Interviewer: How does an antibody grip helices and loops where acidic, basic and hydroxyl side chains mingle with a few greasy ones? That is the problem posed by this site on a 4Fe-4S domain-containing protein.

The target sequence: MILNPESEVLEELAKSILLAARTAPKAKGVDDIVTALVEKQDIETLASTMERLADEKGPGFAFLKRDAANLRNAGAVILIGVKTSGAAGLDCGACGFKTCAEMLDRQKVEVEFRGPNCMLKHVDLGIAIGAAAAKAKDFCIDNRVMYSIGAAARVSFMQDAHVVFGIPLSVTGKNIFFDRK

The starting antibody Fv: VH: DVQLQESGPSLVKPSQTLSLTCSVTGDSVSVGSWSWIRKFPGNRLEYMGYVYYNGNIKYNPSLKSRISITRDTSKNQYYLDLNSVTTEDTATYYCANLRLGYWGQGTLVTVSA VL: DIVLTQSPATLSVTPGNSVSLSCRASQSVVGHLHWYQQKSHESPRLLIKYARVRASGIPSRFRGRGRGTRFRLSINSVETEDFGMYFCQQDKKFPSTFGGGTKLEIK

Structure prediction before any mutation:
């Protein structure tokens, strides 16, 4: 008899959740989505990176420390990002530039993320994140989409991605990612 | 292309203030974190402090009230002032953005009478 | 302050052979350990960040490993351009600190 076995499958279900991100629709069928499952040995490095970012960014970013605590308590953590291969070529102006060539020629900005990027790549990322969060909900897995985990991951383990978000996953008797004390 | 270049005097007398300028091109000092690091004779490196893009500053406690790091965003420069120097402050001084991996060429500052 | 101790101080190697450099921290830095190369009269060059992540443009022959207090930098099939100083840096606890360095020289 195996008592309380549901936690034993969380990492496998996390990969199934990432499958939803992989198969989500992308503009023009160009798949720039990057996914990762965080190894347990890397959790504390991510959490302390989040805390360092909080200190560097100042008091208005104290939520990074709260989210670091959530990361340490998660049963699994997935990362979903985008590594843009270019622009859609539509010259639509949504990125803030009149033409895609103008945006692509702009000097890049590097804070936690790298930009500017084509707006449609950010939409692709949002759809992939939404699909993953929906699949996690279908599995009854507590989760929260977090910029903070993504920012820490982008500056450490996923530097090739341009924008990254993290989703901590938990299968306990309480949804810990929205717990307020 | 991001380039950092240190400028300032190569010789400073004991008890005076060592003042250096870091000129940044290809990126803005209003973005990211900008540091001063020094390398002593014998290759020992010491992290001195930083100014962050939002103006937050942090100094190595070993330098305490002797150190000041400031910036001028209109000139895209940031500065190091080190007060009350002694011969033990003789070092090559670097400005750097460590997260992006950019270092200046370094400037040797000698403290002697 | 967290003290980083590097060993050996000097490492002589024939090009084509592989080497491993050690960095030990006086207390855990988790994964906040970075490796630099500095050649004579040059600025430091970032090789490895966060113990294992190669910086942009760094050849795959450079590999980092470790966590906590013990870290290693490996260079497979050393090339003549690899000779110089190597040092580790931690930024887990302010102030950031650096190791004393390992000089990699031709045998």
């Amino acid at each position: 008899m195996i008592l309380n076995p549901e936690s034993e499958v969380l990492e496998e279900l996390a990969k199934s959740i990432l499958l939803a991100a992989r198969t989500a629709p992308k503009a023009k069928g160009v798949d720039d989505i990057v996914t990762a499952l965080v190894e347990k040995q890397d959790i504390e490095t991510l959490a302390s990176t989040m805390e360092r970012l909080a200190d560097e960014k100042g008091p208005g970013f104290a939520f990074l420390k709260r989210d670091a605590a959530n990361l340490r308590n998660a049963g699994a953590v997935i990362l979903i990002g985008v590594k843009t291969s270019g622009a859609a070529g539509l010259d639509c102006g949504a990125c803030g530039f009149k033409t895609c060539a103008e945006m692509l020629d702009r000097q890049k900005v590097e804070v936690e993320f790298r930009g500017p990027n084509c707006m449609l790549k950010h939409v692709d990322l949002g759809i992939a994140i939404g699909a993953a969060a929906a699949k996690a909900k279908d599995f009854c897995i507590d989760n929260r989409v977090m910029y903070s985990i993504g920012a820490a991951a982008r500056v450490s383990f996923m530097q090739d991605a341009h924008v990254v978000f993290g989703i901590p996953l938990s299968v306990t008797g309480k949804n810990i990612f929205f717990d307020r004390k | 292309d991001v380039q950092l270049q240190e400028s300032g005097p190569s010789l400073v007398k004991p008890s005076q203030t060592l003042s250096l300028t870091c000129s940044v091109t290809g990126d803005s000092v209003s973005v990211g974190s900008w540091s001063w690091i020094r390398k002593f004779p014998g290759n020992r490196l010491e992290y001195m402090g930083y100014v962050y893009y939002n103006g937050n500053i942090k100094y190595n406690p070993s330098l305490k009230s002797r150190i000041s790091i400031t910036r001028d965003t209109s000139k895209n420069q940031y500065y190091l002032d080190l007060n009350s120097v002694t011969t033990e402050d003789t070092a090559t001084y670097y400005c750097a953005n460590l997260r992006l991996g950019y270092w200046g060429q370094g400037t040797l500052v000698t403290v002697s009478a | 302050d967290i003290v980083l101790t590097q060993s050996p101080a000097t490492l002589s190697v024939t090009p084509g052979n592989s080497v491993s450099l050690s960095c030990r921290a006086s207390q855990s830095v988790v994964g906040h350990l970075h490796w630099y190369q500095q050649k004579s009269h040059e600025s430091p060059r970032l090789l490895i960040k966060y113990a294992r992540v190669r910086a942009s443009g760094i050849p795959s022959r450079f590999r980092g490993r470790g966590r906590g207090t013990r870290f290693r930098l490996s260079i497979n099939s050393v090339e003549t351009e690899d000779f110089g100083m190597y040092f580790c840096q931690q930024d887990k606890k302010f102030p950031s600190t650096f190791g004393g360095g390992t000089k990699l020289e031709i045998k």

Designer: Any polar group it buries needs a partner to replace water. All structures and binding effects here are model predictions, so experiments might disagree. Numbering runs sequentially along each chain. Residues labelled heavy or light are the binder's, and the rest are the target's. Each design is compared with the reference, the best so far.

Interviewer: Does changing heavy Arg99 to Ile and light His32 to Ser make the binder stickier?

Designer: No, it is predicted to be far less sticky. In the reference, heavy Arg99 hydrogen-bonds to the backbone of target Val111, and light His32 to target Ser48. The variant has no reliable placement, so neither substitution can be singled out.

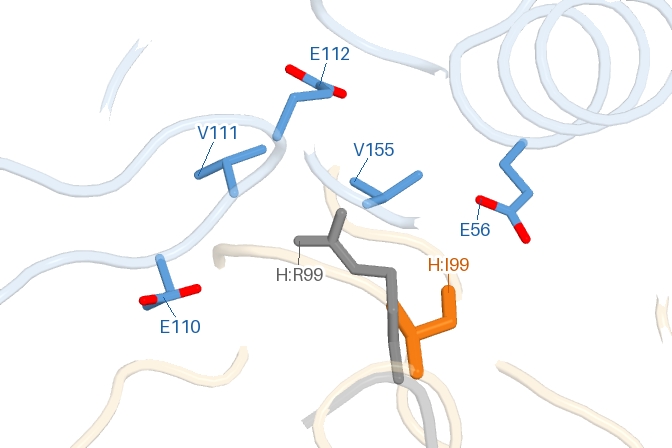
Heavy Arg99 (gray) to Ile (orange), laid onto the earlier pose, with target residues including Val111 and Val155 in blue. Each close-up shows one of several predicted models, with close polar atoms joined by dashes; some don't hold up in repeat predictions, and the text doesn't count them.

Interviewer: Is heavy Arg99 to Tyr, with light Tyr50 to Ile, harmful or helpful to the complex?

Designer: Neither; the prediction is roughly neutral, and the reference stays. Heavy Tyr99 bonds to target Glu56 and Gln159 in place of Val111. Light Ile50 gives up a hydrogen bond to target Arg52 but adds packing against Thr45 and Phe157. Gains and losses plausibly cancel.

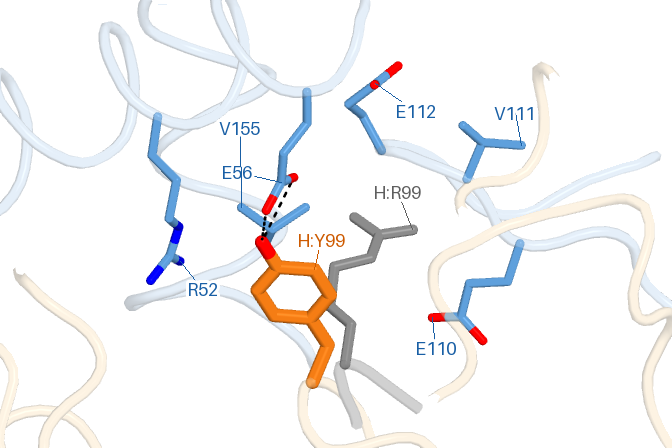
Heavy Arg99 to Tyr, with target Glu56, Val111 and Val155.

Interviewer: Is complex formation favoured or disfavoured by heavy Val31 to Ile with light Gly31 to Asn?

Designer: Strongly disfavoured, as modelled. Heavy Val31 rests against target Val109 and Val111, and the light Gly31 backbone bonds to Thr45. Larger side chains may crowd these close approaches, though no dependable complex emerges to show it.

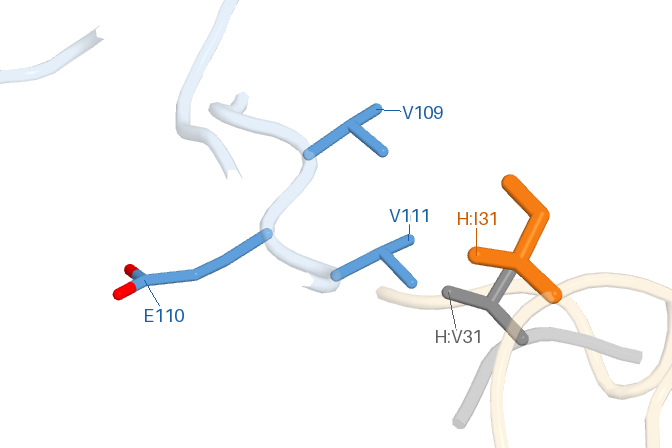
Heavy Val31 to Ile, with target Val109, Glu110 and Val111.

Interviewer: Do heavy Ser30 to Ile and heavy Tyr52 to Ser make it stickier?

Designer: Yes, stickier by prediction, and this becomes the reference. Heavy Tyr52 lies against target Glu56 and Lys57, whereas serine hydrogen-bonds to the Glu56 backbone. Heavy Arg99 gains a salt bridge to that glutamate, perhaps because removing the ring improves access. Heavy Ile30 only grazes Glu110, from a position with no lasting contact before, but its share cannot be separated.

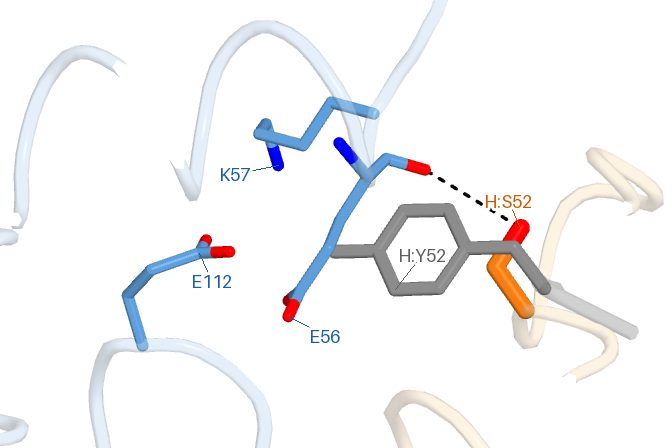
Heavy Tyr52 to Ser, with target Glu56, Lys57 and Glu112.

Interviewer: Do heavy Lys58 to Asn and heavy Leu100 to Arg harm or help the complex?

Designer: They are predicted to harm it. Heavy Arg100 packs against target Glu110 and bonds to its backbone, where leucine hardly reaches, and heavy position 58 stays unengaged. However, light His32 loses a hydrogen bond to target Arg52. The contacts do not clearly explain the decline.

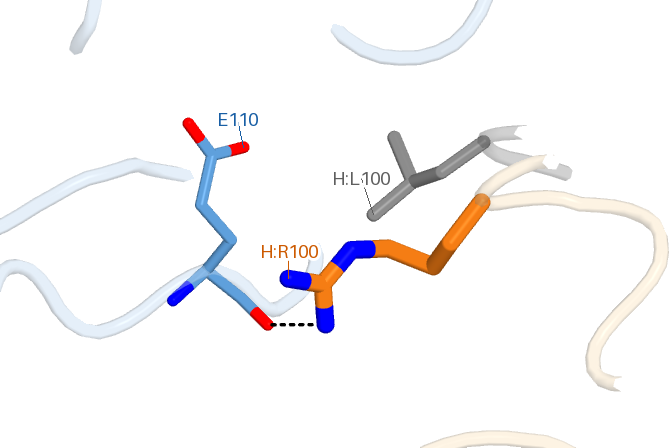
Heavy Leu100 to Arg, with target Glu110.

Interviewer: Do heavy Tyr50 to Thr, heavy Leu100 to Pro and light Lys49 to Pro favour or disfavour complex formation?

Designer: They disfavour it in the model. Light Lys49 hydrogen-bonds to target Gln159, which proline's side chain cannot do. The two heavy positions have only glancing contacts to lose, but heavy Ser52 also drops its bond to Glu56. The prolines may additionally strain the backbone.

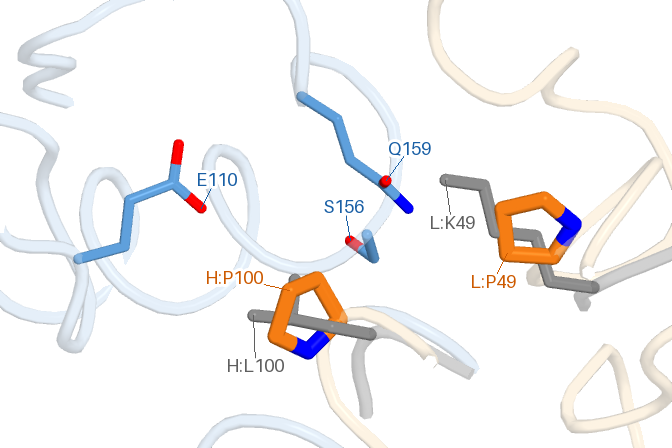
Light Lys49 to Pro and heavy Leu100 to Pro, with target Glu110, Ser156 and Gln159.

Interviewer: Is the binder stickier with light Tyr50 to Arg and light Arg52 to Gln?

Designer: No, it is expected to be much less sticky, and its placement is uncertain. Light Tyr50 covers target Thr45 and Ser156, while light Arg52 forms a salt bridge with Asp42. Net charge is unchanged, which suggests that the ring, the location of the charge, or both matter.

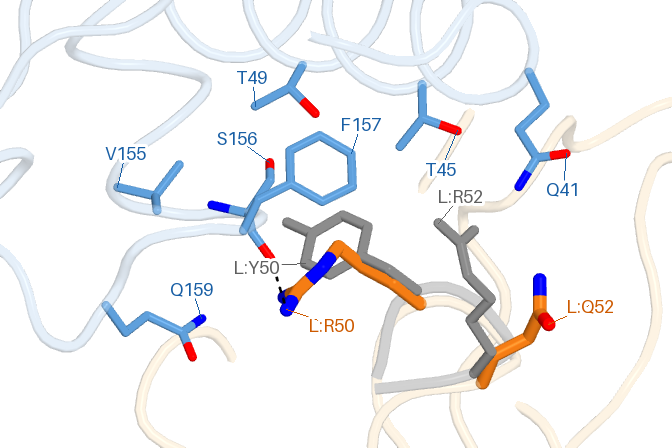
Light Tyr50 to Arg and light Arg52 to Gln, with target Thr45, Ser156 and Phe157.

Interviewer: Is heavy Tyr50 to Thr with heavy Arg99 to Lys harmful or helpful?

Designer: Very harmful in the prediction, leaving no trustworthy pose. Heavy Tyr50 only brushes target Glu56, whereas heavy Arg99 engages both Glu56 and the Val111 backbone. Lysine keeps the charge but may not span two partners as arginine's broad tip can, though the pairing leaves that unproven.

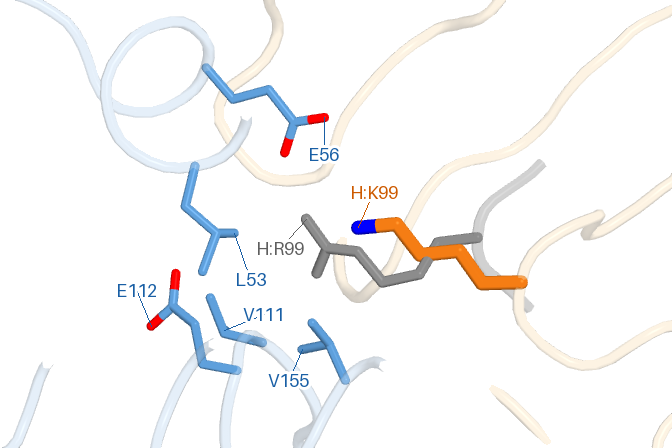
Heavy Arg99 to Lys, with target Glu56, Val111 and Val155.

Interviewer: Is association favoured or disfavoured by heavy Lys58 to Tyr and light Gly31 to Trp?

Designer: Heavily disfavoured, as computed, with no settled placement. Heavy Lys58 has no regular partner in the reference, but light Gly31 bonds to target Thr45. Both designs that enlarge this glycine fare very poorly, hinting at little room against the helix, although each carries another substitution.

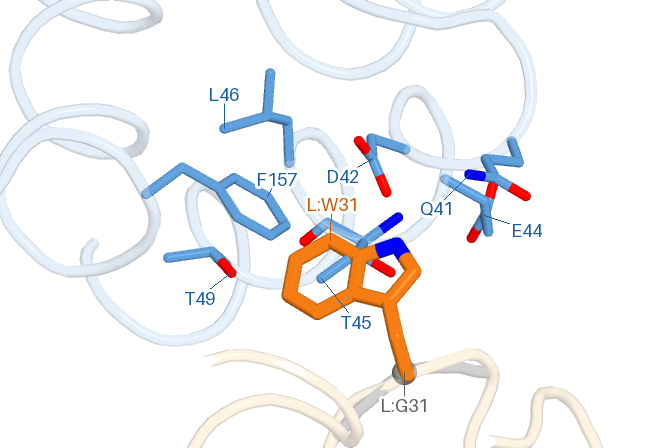
Light Gly31 to Trp, laid onto the earlier pose, with target Asp42, Thr45 and Phe157.

Interviewer: Do heavy Val31 to Asn and heavy Ser33 to Ala add stickiness?

Designer: No, predicted stickiness falls. Heavy Val31 sits against target Val111 and shares a backbone hydrogen bond with Glu110, while asparagine meets Val109 instead. Heavy Ala33 loses serine's faint touch on Glu56. A polar amide probably suits these valines poorly.

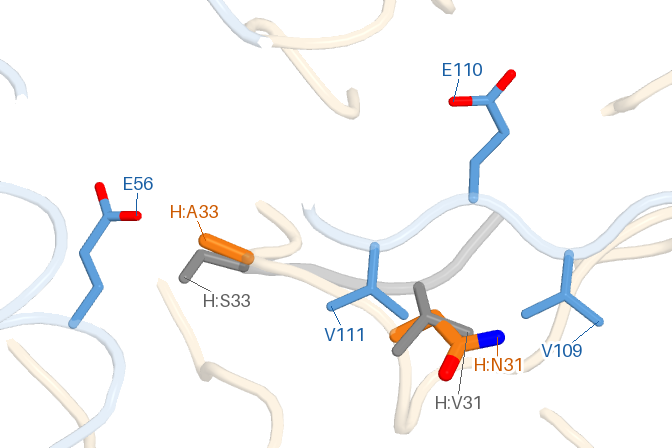
Heavy Val31 to Asn and heavy Ser33 to Ala, with target Glu56, Val109 and Val111.

Interviewer: Are heavy Tyr50 to His and light His32 to Tyr harmful or helpful?

Designer: Severely harmful to the modelled complex. Light Tyr32 bonds to target Thr49 but lacks histidine's bonds to Ser48 and Arg52. Heavy His50 slips away from Glu56, and heavy Ser52 and heavy Arg99 lose their links to it too. The larger ring on the light chain may nudge the whole binder.

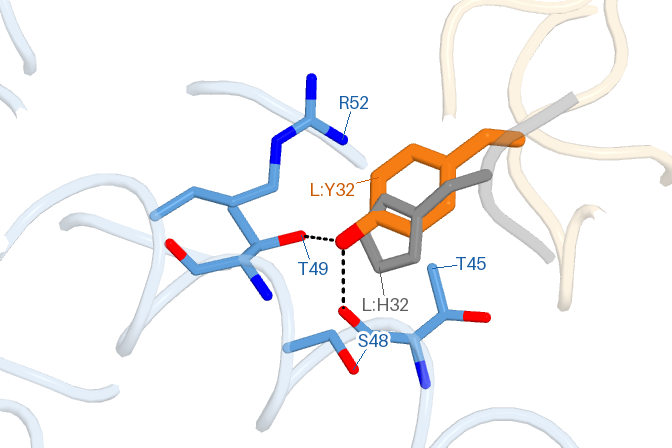
Light His32 to Tyr, with target Thr45, Ser48, Thr49 and Arg52.

Interviewer: Is the complex favoured or disfavoured by heavy Val29 to Ile, light His32 to Asn and light Val53 to Ile?

Designer: Favoured, by prediction, and all three enter the reference. Heavy Ile29 abandons valine's contacts along target Gln107 to Glu110. Light Asn32 trades histidine's network for a bond to Thr49, and light Ile53 stays against Phe157. Meanwhile heavy Ser33 and heavy Tyr53 settle against Glu56, and heavy Tyr50 bonds to the Asp55 backbone. Better seating there may outweigh the losses.

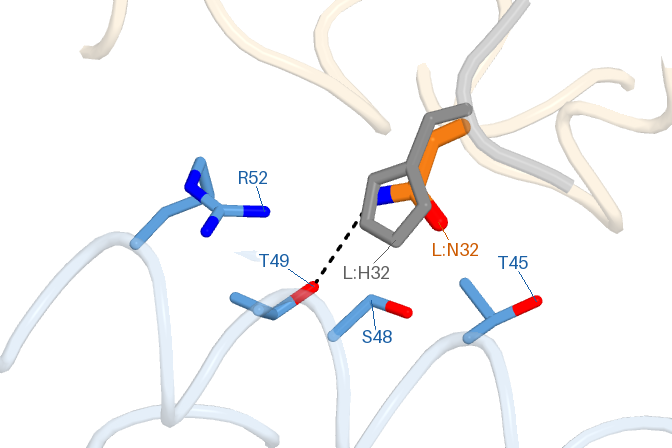
Light His32 to Asn, with target Thr45, Ser48, Thr49 and Arg52.

Interviewer: Does heavy Gly26 to Ala with light Ser56 to Gly make it stickier?

Designer: No, less sticky in the model. Heavy Ala26 loses glycine's backbone bond to target Gln107, and light Gly56 loses a marginal contact with Gln159. Heavy Tyr53 also lets go of Glu56, Val111 and Glu112, suggesting that the disturbance spreads.

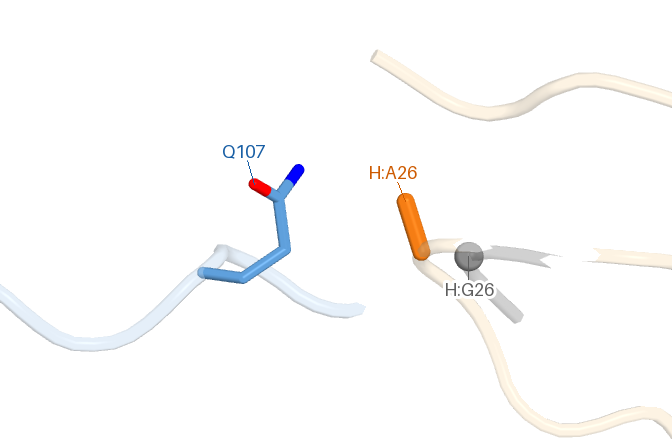
Heavy Gly26 to Ala, with target Gln107.

Interviewer: Do light Val30 to Tyr and light Asp91 to Thr harm or help?

Designer: They are predicted to help, and both join the reference. Light Asp91 by now scarcely reaches target Arg52, whereas threonine packs against it and bonds to it through its own backbone. Light Tyr30 keeps valine's contact with Glu44 but not Thr45. Light Asn32 switches to target Ser48 and Arg52, and heavy Arg99 pairs with Glu112, so the benefit may be partly indirect.

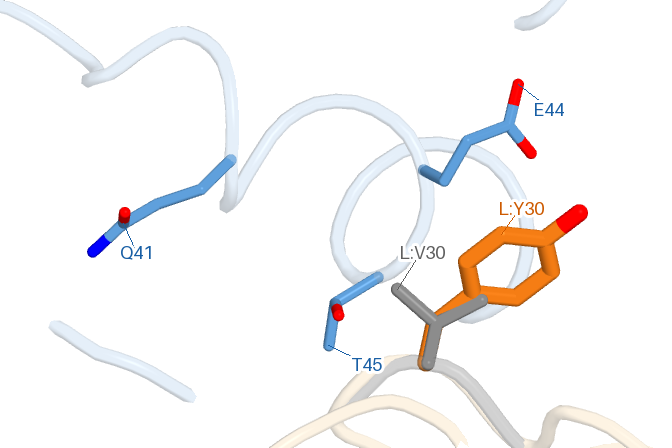
Light Val30 to Tyr, with target Gln41, Glu44 and Thr45.

Interviewer: Is binding favoured or disfavoured by light Tyr30 to Val with light Thr91 to Val?

Designer: Disfavoured, as computed. Both positions keep their contacts, with target Glu44 and Arg52 respectively, so these do not explain it. Farther away, light Arg52 comes off Phe157 and light Ile53 off Gln159, which may reflect a looser fit.

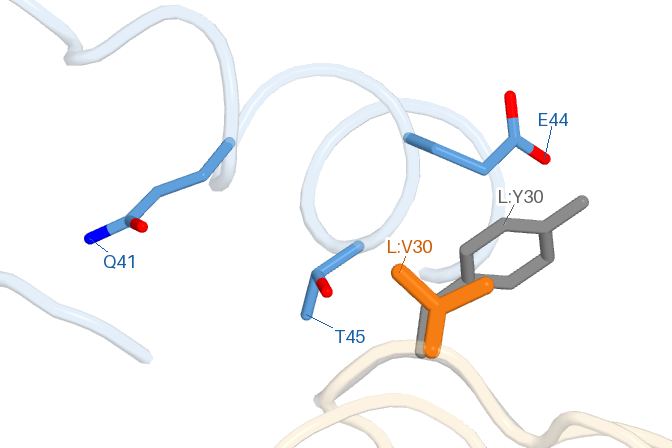
Light Tyr30 to Val, with target Gln41, Glu44 and Thr45.

Interviewer: Do heavy Tyr53 to Ile, heavy Arg99 to Ala and heavy Leu100 to Glu make it stickier?

Designer: No, the prediction is far less sticky, in a different pose. Heavy Tyr53 and heavy Arg99 both engage target Glu112, while their replacements merely skim Glu102, Asp105 and Gln107. Heavy Glu100 loses leucine's packing against Glu110. Removing a positive charge and adding a negative one probably suits this acidic loop badly.

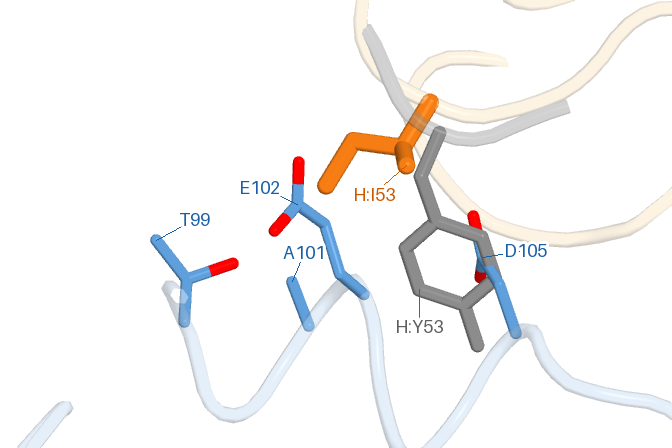
Heavy Tyr53 to Ile, with the old binder laid onto the new pose near target Glu102 and Asp105.

Interviewer: Which design is best overall?

Designer: The one combining heavy Ile29, Ile30 and Ser52 with light Tyr30, Asn32, Ile53 and Thr91. It is predicted to be far better than the start, with a confidently modelled interface.

Its sequence: VH: DVQLQESGPSLVKPSQTLSLTCSVTGDSIIVGSWSWIRKFPGNRLEYMGYVSYNGNIKYNPSLKSRISITRDTSKNQYYLDLNSVTTEDTATYYCANLRLGYWGQGTLVTVSA VL: DIVLTQSPATLSVTPGNSVSLSCRASQSVYGNLHWYQQKSHESPRLLIKYARIRASGIPSRFRGRGRGTRFRLSINSVETEDFGMYFCQQTKKFPSTFGGGTKLEIK

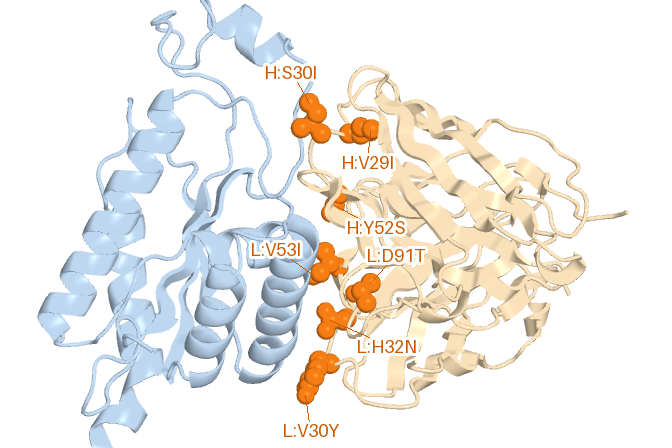
The whole final complex, target pale blue and binder pale orange, with side chains that differ from the start as orange spheres.

Interviewer: What does this target want from a binder?

Designer: Because substitutions come in groups, preferences at single positions are inferences. On the heavy chain, the predictions favour hydrogen-bond donors and positive charge facing the target's acids: a small heavy Ser52 at the Glu56 backbone, heavy Lys58 at Asp55, and heavy Tyr53 and heavy Arg99 at Glu112. Heavy Val31 supplies compact nonpolar packing against Val111.

On the light chain, they favour modest polar side chains, light Asn32 and light Thr91, around target Ser48 and Arg52. The ring of light Tyr30 lies against Glu44, and that of light Tyr50 against Thr45 and Ser156. Greasy light Ile53 meets Phe157, light Arg52 pairs with Asp42, and light Lys49 bonds to Gln159.

The predictions argue against enlarging light Gly31 or heavy Gly26, putting a bulkier ring at light position 32, introducing prolines at the interface, or pointing negative charge toward the loop carrying target Glu110 and Glu112.